# Side-chain changes in a nanobody designed against a DUF7007 protein

The site on this target, a DUF7007 domain-containing protein from Deinococcus, posed a problem of mixed chemistry. Its strands and helices placed acidic side chains beside hydrophobic ones, and an adjoining loop exposed polar backbone groups. A binder had to cover the nonpolar surface without stranding the polar groups away from water or a hydrogen-bonding partner.

Target sequence: MGPDREELAPLPPQEVSPWGVVTFQEEVMPGVIFVETGSHGGYHLSPAVNERIPAPVRRANGYYEQDIEAALCAYFVPFPGANPTDVQVVLETQFPEIYAGIMRGDFKN

Starting nanobody (VHH) sequence: QLQLQESGPGLVKPSETLSLTCTVSGGKVSFFSYYWGWIRQPPGKGLEWIGHILNTIRTKYNPSLENRVTISVDTSKNQFSLKLSSVTAADTAVYYCAREEYSSDGGPYIDYRGQGTLVTVSS

This is the structural model for those sequences.
Amino acid sequence: MGPDREELAPLPPQEVSPWGVVTFQEEVMPGVIFVETGSHGGYHLSPAVNERIPAPVRRANGYYEQDIEAALCAYFVPFPGANPTDVQVVLETQFPEIYAGIMRGDFKN
Amino acid sequence: QLQLQESGPGLVKPSETLSLTCTVSGGKVSFFSYYWGWIRQPPGKGLEWIGHILNTIRTKYNPSLENRVTISVDTSKNQFSLKLSSVTAADTAVYYCAREEYSSDGGPYIDYRGQGTLVTVSS
């Protein structure tokens, strides 16, 4: 747990996702792959990286939908290239209850 | 390889809305690590940042333009768009779409931009 576990090997190429057969993918960072099946897709987190997401918001299969759930993983597992303040704004917009909980200190990790 | 291509009318009448689309290939507009933005260069002047969008909903605009600008994303077409309302001759410029990346040291910077498209505002 924590930063030392982020040195995991890159995830293997994905052929199938919860949204169907993968037609495009790109590594975001070690242990995080963006996958898409045409007009839909999301982020696949390795088991070790997924454990950085607090259990109440964590997807058990490690897949986070690109339009709605992206800020959940991008907030708790900061993606290179995105301003953390902007990620918080997206999270507040998409998940106002979760955001409020974060501000109250309800989540650990 | 990432490519950005601007498209839209080259001539717009005063008081109307300028509308441009950027088509992205070799990358995805839904990829949360990048901002998708617009800049412009009026004749004989320097580059002016218009604004950008992150993850289809987080927008920031140049304060001098913000009440006339809308940037939006169509993830199904892998495109993002600019609308600039109530145009005047001062809005005549070459418009570029761009990809931006945040750096904690200097804020966002453009790492790739399109070829540019001239939009002339004339009656």
């Amino acid at each position: 747990m924590g930063p030392d576990r982020e040195e995991l090997a890159p995830l293997p190429p994905q052929e199938v996702s919860p949204w169907g057969v993968v037609t495009f993918q790109e590594e975001v960072m070690p242990g995080v792959i963006f996958v898409e099946t045409g007009s839909h897709g999301g982020y696949h987190l390795s088991p070790a990286v997924n454990e950085r997401i607090p259990a109440p918001v964590r997807r058990a299969n490690g897949y986070y939908e690109q339009d709605i759930e992206a800020a959940l993983c991008a907030y708790f597992v900061p993606f290179p290239g995105a301003n953390p303040t902007d990620v918080q704004v997206v999270l507040e917009t998409q998940f106002p209850e979760i955001y409020a909980g974060i501000m109250r200190g309800d989540f650990k990790n | 390889q990432l490519q950005l291509q601007e498209s839209g009318p080259g001539l717009v009448k005063p008081s109307e809305t300028l509308s441009l689309t950027c088509t992205v290939s070799g990358g995805k507009v839904s990829f949360f690590s990048y901002y998708w933005g617009w800049i412009r260069q009026p004749p004989g002047k320097g580059l002016e940042w218009i604004g950008h969008i992150l993850n289809t909903i987080r927008t920031k605009y140049n304060p001098s333009l913000e009440n006339r600008v809308t940037i939006s994303v169509d993830t199904s077409k892998n495109q993002f768009s600019l609308k600039l309302s109530s145009v005047t001759a001062a809005d005549t410029a070459v418009y570029y779409c761009a990809r931006e990346e945040y750096s904690s040291d200097g804020g966002p910077y453009i790492d790739y931009r399109g070829q540019g498209t001239l939009v002339t505002v004339s009656s």

All structures and binding outcomes described here were predicted by computation, and none was observed experimentally. Residues are numbered sequentially along each chain, without an antibody numbering scheme.

In the starting model, the binder's CDR1 loop lay across the target's strands and set F32 among target Y43, A70, A74, F79, V87 and V90. CDR2 met the helix carrying target D86, and CDR3 met the loop around target G81. Each trial made one change to the running best, initially the starting design.

## Trial 1: G27I

Taken alone, the G27I variant was predicted to bind less tightly than the running best. Binder G27, in CDR1, had only grazed target F24, and the variant could not be placed reliably on the target. The contacts did not explain the loss, although a branched residue may restrict a backbone shape that glycine allows. Glycine was kept.

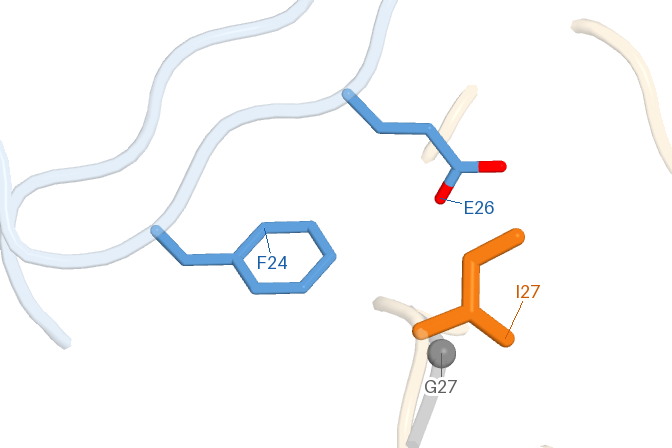
G27I overlaid on the earlier pose near target F24 and E26, with the old side chain in gray, the new one in orange and target residues in blue. The close-ups each come from a single predicted structure, whose polar contacts are dashed; the text counts only contacts that most of the models share.

## Trial 2: K28L

The predicted outcome of K28L for engagement of the target was a loss. Binder K28, in CDR1, had lain against target F24, F34 and E36 and formed a salt bridge with E36. The variant gave no dependable pose. Leucine offers hydrocarbon but no charge, so losing the ion pair was a plausible cause. Lysine stayed.

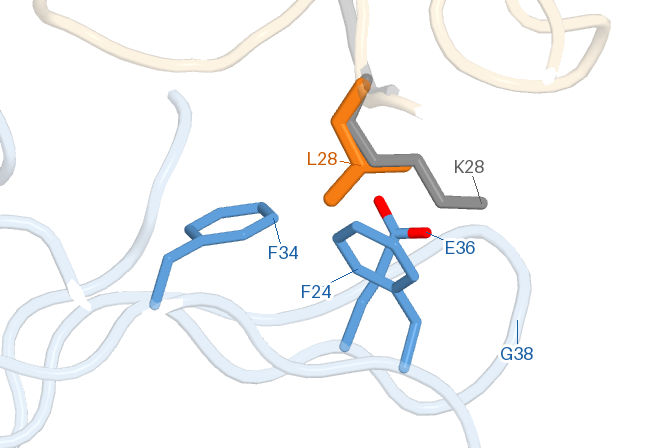
K28L overlaid on the earlier pose, with target F24, F34 and E36.

## Trial 3: Y102R

Versus the running best, the Y102R variant was modelled as the weaker binder. Binder Y102, in CDR3, had shared a backbone-to-backbone hydrogen bond with target G81 and rested on target A82 and N83. The variant's placement was uncertain, but flexible, charged arginine may be a poor substitute for a flat ring. The change was dropped.

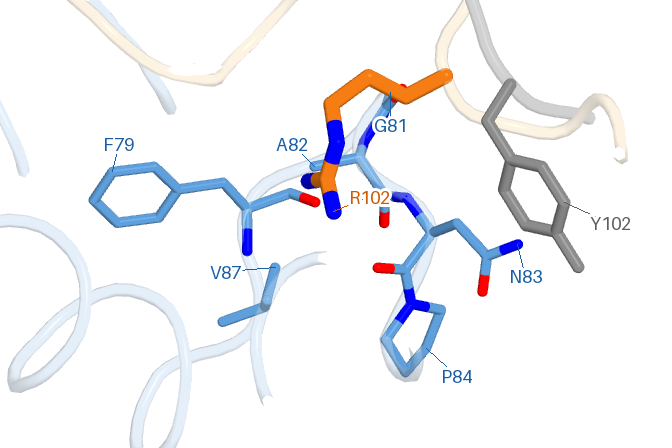
Y102R overlaid on the earlier pose, with target G81, A82, N83 and P84.

## Trial 4: L54I

With L54I, binding to the target was expected to be poorer. Binder L54, in CDR2, had touched target D86, and no trustworthy arrangement emerged for the variant. Isoleucine has the same mass as leucine but branches nearer the backbone, which suggested that shape mattered here. Leucine was retained.

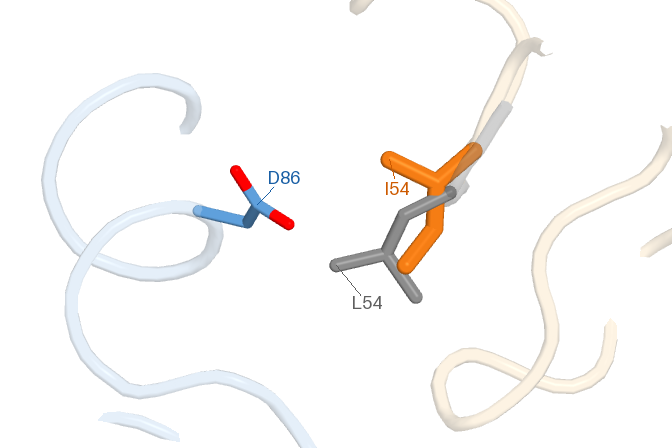
L54I beside target D86.

## Trial 5: Y102L

The modelled interaction of the Y102L variant lost strength against the running best. No reliable pose showed whether leucine preserved the tyrosine's contacts with target G81, A82 and N83. Hydrophobic character alone appeared insufficient at this binder position, and tyrosine remained.

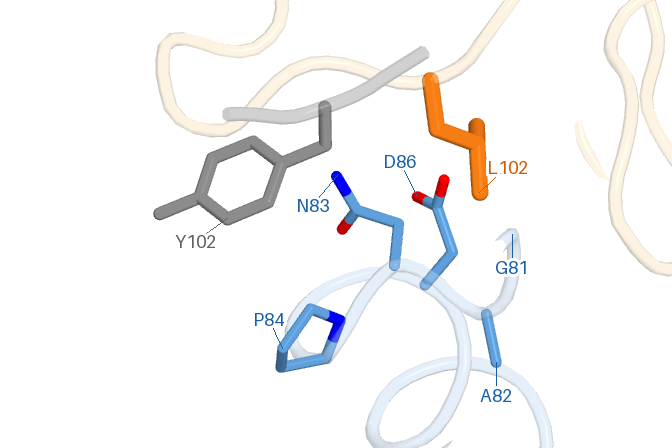
Y102L with target G81, A82, N83 and P84.

## Trial 6: Y102N

Following Y102N, the nanobody was predicted to bind more weakly. Its position over target G81 to N83 could not be established. Asparagine can form hydrogen bonds but offers much less surface than tyrosine, so polarity alone did not seem to replace the ring either. The change was set aside.

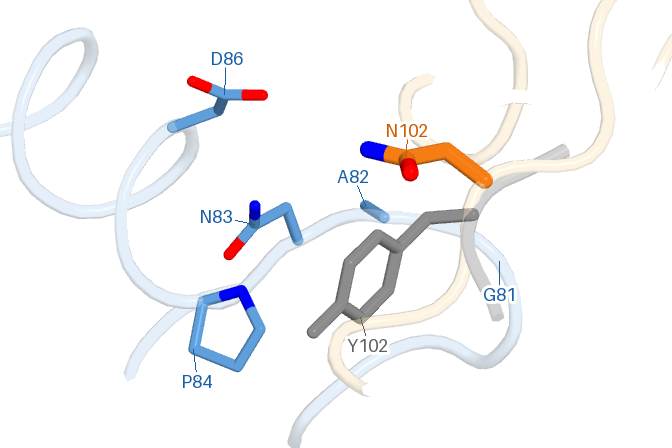
Y102N overlaid on the earlier pose, with target G81, A82, N83 and P84.

## Trial 7: S33G

On its own, S33G was predicted to loosen binding relative to the running best. Binder S33, in CDR1, had hydrogen-bonded to the backbone of target P80. The variant had no well-defined pose, but glycine removes the hydroxyl and adds flexibility, and either could have contributed. Serine was kept.

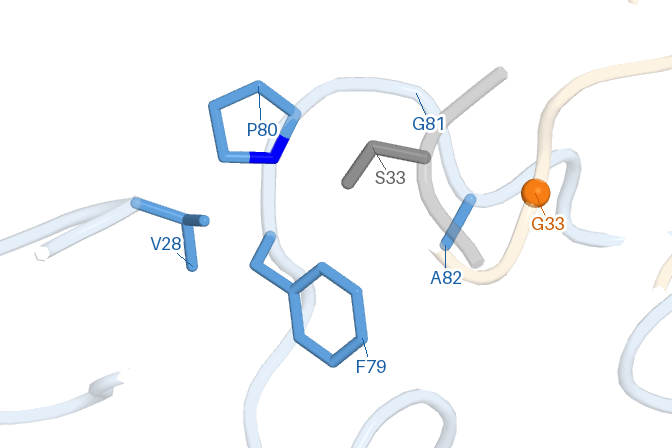
S33G with target V28, F79, P80 and G81.

## Trial 8: P108Y

The computed outcome of P108Y for target engagement was an improvement. Binder P108, in CDR3, had made no persistent contact with the target. Tyrosine lay against target N83 and hydrogen-bonded to both N83 and D86. Its long, rigid side chain probably helped by carrying a hydroxyl to polar groups that proline could not engage. This variant became the running best.

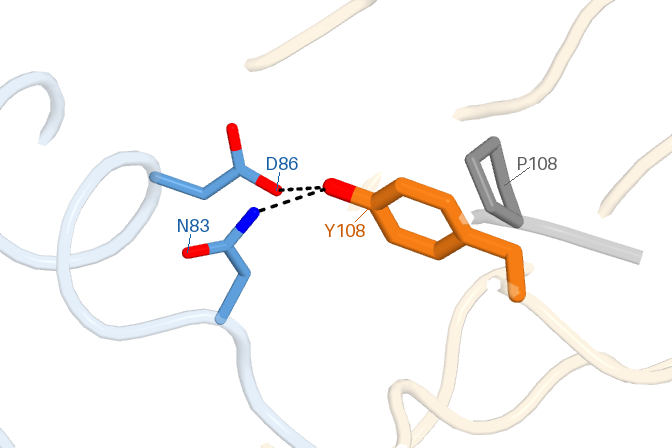
P108Y with target N83 and D86.

## Trial 9: Y102R

Versus the running best, which now carried Y108, the Y102R variant was predicted to be by far the weaker binder. Binder Y102 had been touching target P84 as well as A82 and N83, while keeping its backbone bond to G81. With arginine, the complex again could not be modelled with confidence. Binder Y108 evidently did not compensate, and the change was rejected.

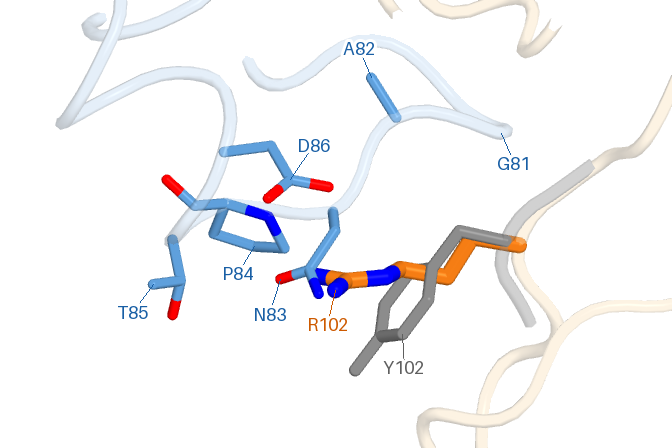
Y102R overlaid on the earlier pose, with target G81 through D86.

## Trial 10: F31A

With F31A, binding was expected to be comparable to that of the running best. Binder F31, in CDR1, had covered target E26, V28, F34 and Y43, whereas alanine only brushed F34 and Y43. Hydrogen bonds from binder S30 to target Y43 and from binder S33 to target P80 disappeared, while binder Y102 gained packing against target G81. The ring apparently gave little net benefit despite its contacts. The running best was unchanged.

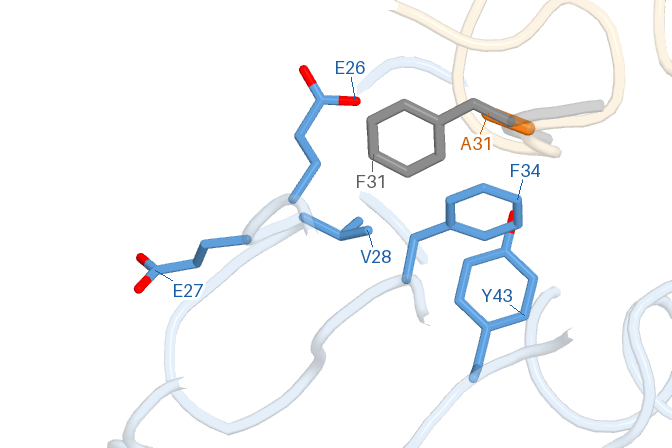
F31A with target E26, V28, F34 and Y43.

## Trial 11: F31L

The predicted interaction of the F31L variant gained strength over the running best. Leucine kept contact with target E26, F34 and Y43 but not V28. Nearby, binder Y34 gained a hydrogen bond to target E26, and binder F32 stopped packing against target Y43. Given the alanine result, a medium-sized side chain may have preserved useful packing while leaving its neighbours room to adjust. F31L was carried forward with P108Y.

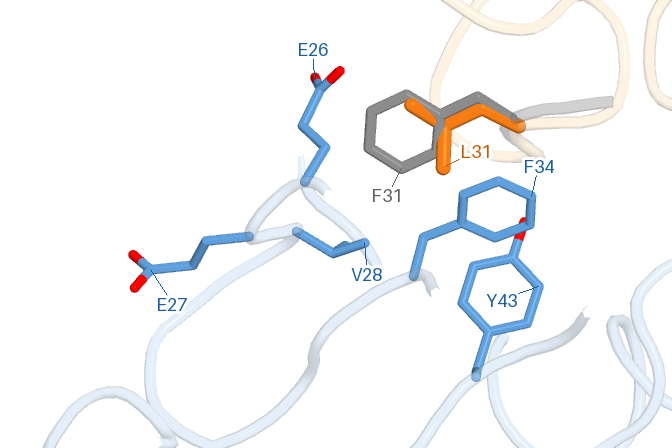
F31L with target E26, V28, F34 and Y43.

## Trial 12: Y108T

Following Y108T, the nanobody bound more weakly in the model. Threonine made no lasting target contact, giving up the tyrosine's hydrogen bonds to target N83 and D86 and its packing against N83. New contacts of binder L54 with target A82, and of binder E101 and Y102 with target G81, did not make up the difference. Like proline, threonine was probably too short, and Y108 stayed.

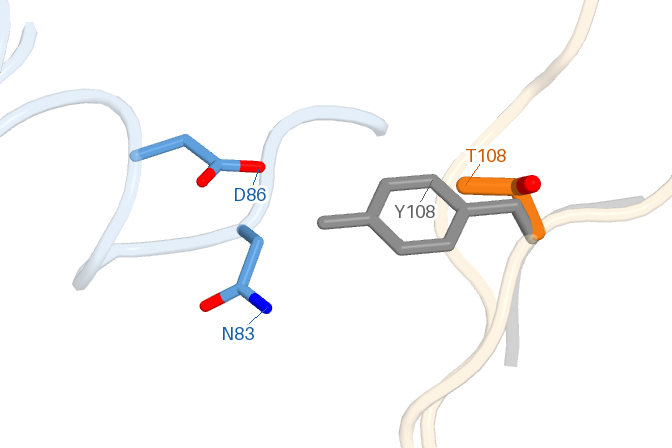
Y108T with target N83 and D86.

## Trial 13: R58F

Taken alone, the R58F variant was predicted to bind about as tightly as the running best. Binder R58, in CDR2, had lain along target D86 and V89 and formed a salt bridge with D86. Phenylalanine kept the packing without the charge. The ion pair therefore seemed dispensable, perhaps because binder K60 could also pair with target D86. Arginine was retained.

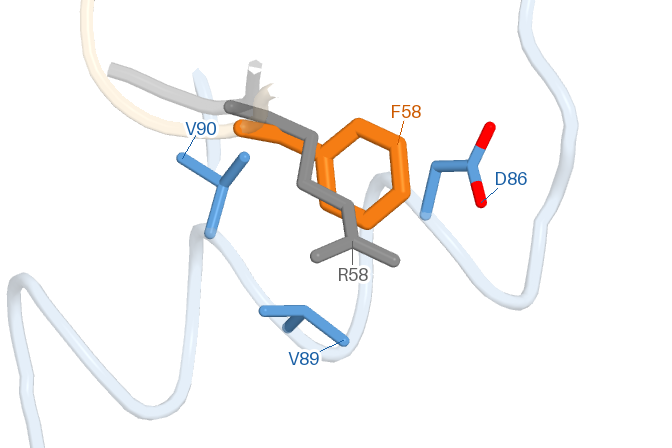
R58F with target D86, V89 and V90.

## Trial 14: Y102N

The predicted outcome of Y102N, now alongside L31 and Y108, was a loss. Asparagine kept the backbone bond to target G81 and contact with A82 and N83, but no longer reached P84. Binder Y34 and Y108 lost their hydrogen bonds to target E26 and N83, respectively, although binder Y35 and L54 gained contact with target A82. The ring may thus have helped to seat other parts of the interface, and it was kept.

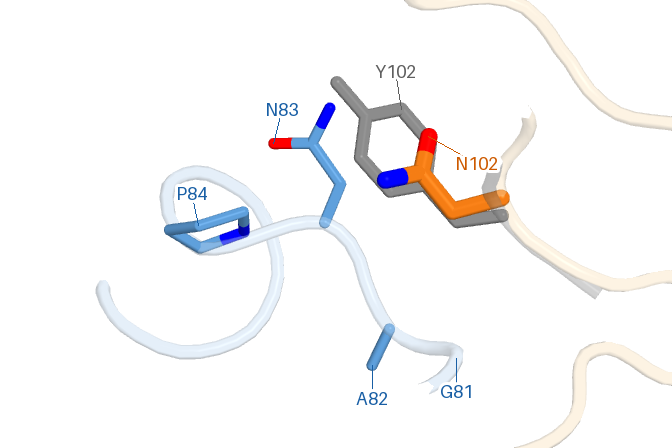
Y102N with target G81, A82, N83 and P84.

## Trial 15: Y102T

Versus the running best, the Y102T variant was computed to be the weaker binder. Threonine preserved the backbone bond to target G81 and added packing and a side-chain hydrogen bond there, but lost target P84. Contacts elsewhere shifted just as they had with asparagine. An extra local hydrogen bond apparently could not replace the ring's reach, and the change was dropped.

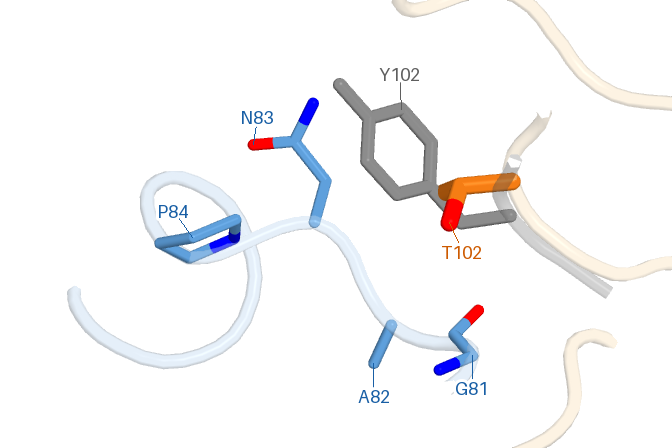
Y102T with target G81, A82, N83 and P84.

## Trial 16: E101K

With E101K, binding to the target was expected to be better. Binder E101, in CDR3, had made only glancing contact with target G81 in the running best, whereas lysine settled against it. No new salt bridge appeared. Closer packing may have helped, as may exchanging a negative charge for a positive one near an acidic target. E101K joined F31L and P108Y in the running best.

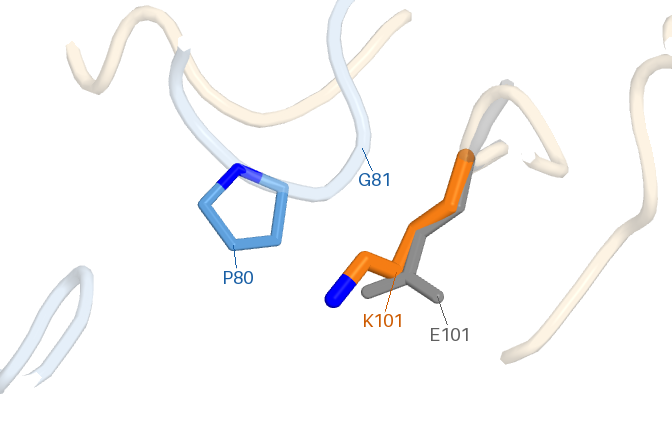
E101K with target P80 and G81.

## Trial 17: Y102R

The modelled interaction of the Y102R variant lost a great deal of strength against the running best. Tyrosine had still spanned target G81 to P84, and arginine again left the pose unresolved. The benefit of positive charge at binder position 101 did not extend to its neighbour, where ring shape seemed to matter more. Tyrosine stayed.

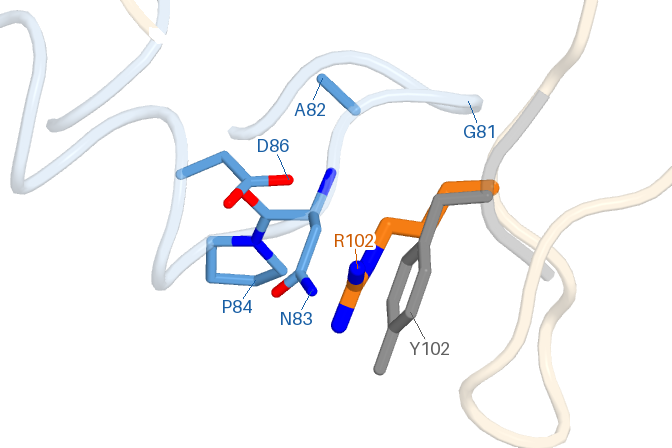
Y102R overlaid on the earlier pose, with target G81, A82, N83 and P84.

## Trial 18: S33L

Following S33L, the nanobody was predicted to bind more weakly. In the running best, binder S33 sat lightly against target V28 and F79 through A82. Leucine pressed against V28, and binder F32 regained packing with target Y43, but binder L54 lost contact with target D86. Together with the glycine result, this suggested that a small polar side chain suited the space. Serine was retained.

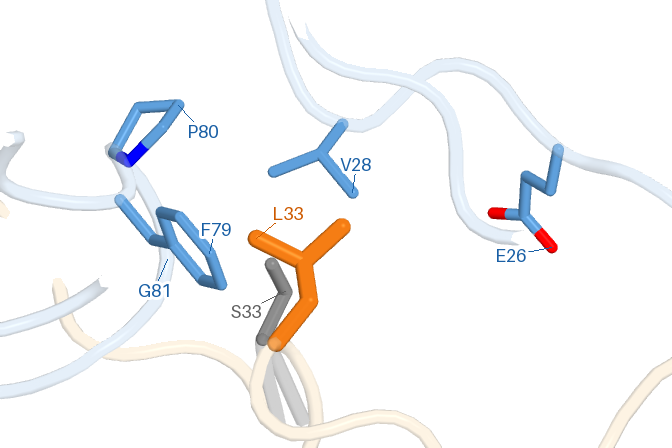
S33L with target V28, F79, P80 and G81.

## Trial 19: Y102D

Taken alone, the Y102D variant was predicted to bind far less tightly than the running best. Aspartate kept the backbone bond to target G81, touched G81 through N83 and hydrogen-bonded to N83. However, it missed target P84, and binder Y108 lost both its packing and its hydrogen bond with N83. Aspartate may have competed with Y108 while bringing unfavorable charge to an acidic surface. The change was rejected.

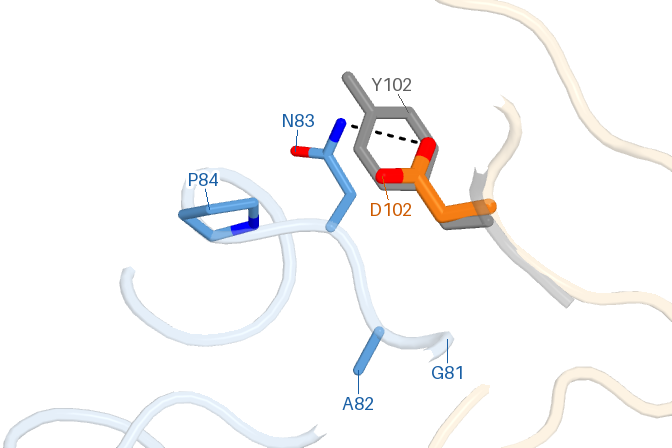
Y102D with target G81, A82, N83 and P84.

## The design carrying F31L, E101K and P108Y

The best design overall combined F31L, E101K and P108Y. It was predicted to bind far better than the starting design, and its interface was modelled with moderate confidence.

Final sequence: QLQLQESGPGLVKPSETLSLTCTVSGGKVSLFSYYWGWIRQPPGKGLEWIGHILNTIRTKYNPSLENRVTISVDTSKNQFSLKLSSVTAADTAVYYCAREKYSSDGGYYIDYRGQGTLVTVSS

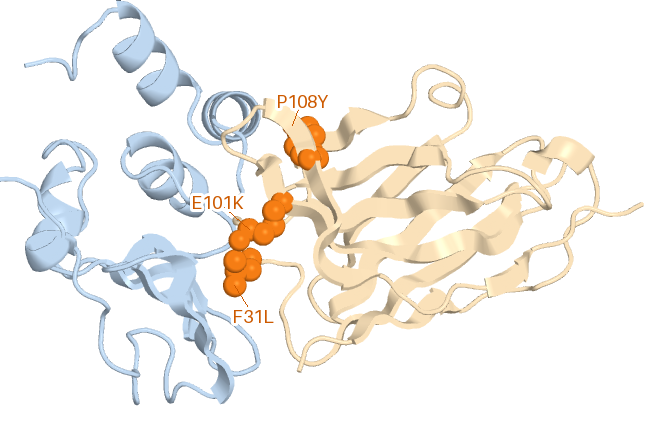
The whole final complex, with the target in pale blue, the binder in pale orange and the side chains that differ from the start as orange spheres.

## What the predictions favored at this site

In CDR1, the predictions favored lysine at binder position 28, where it met target F24 and F34 and paired with E36. Leucine did better at 31 than phenylalanine or alanine, and serine did better at 33 than glycine or leucine. Binder F32 occupied the hydrophobic patch formed by target A70, A71, A74, F79, V87 and V90, although it was never varied.

Target D86 was a polar focus, engaged by binder Y35, R58, K60 and Y108. Position 108 favored tyrosine, which could reach both target N83 and D86, while position 58 tolerated an uncharged aromatic ring. Along the target loop from G81 to P84, the predictions favored lysine over glutamate at binder position 101 and tyrosine over every alternative tried at 102.

The changes to avoid were isoleucine at binder positions 27 and 54, leucine in place of the charged residue at 28, short side chains at 108 and replacement of the ring at 102, where arginine and aspartate gave the largest predicted losses.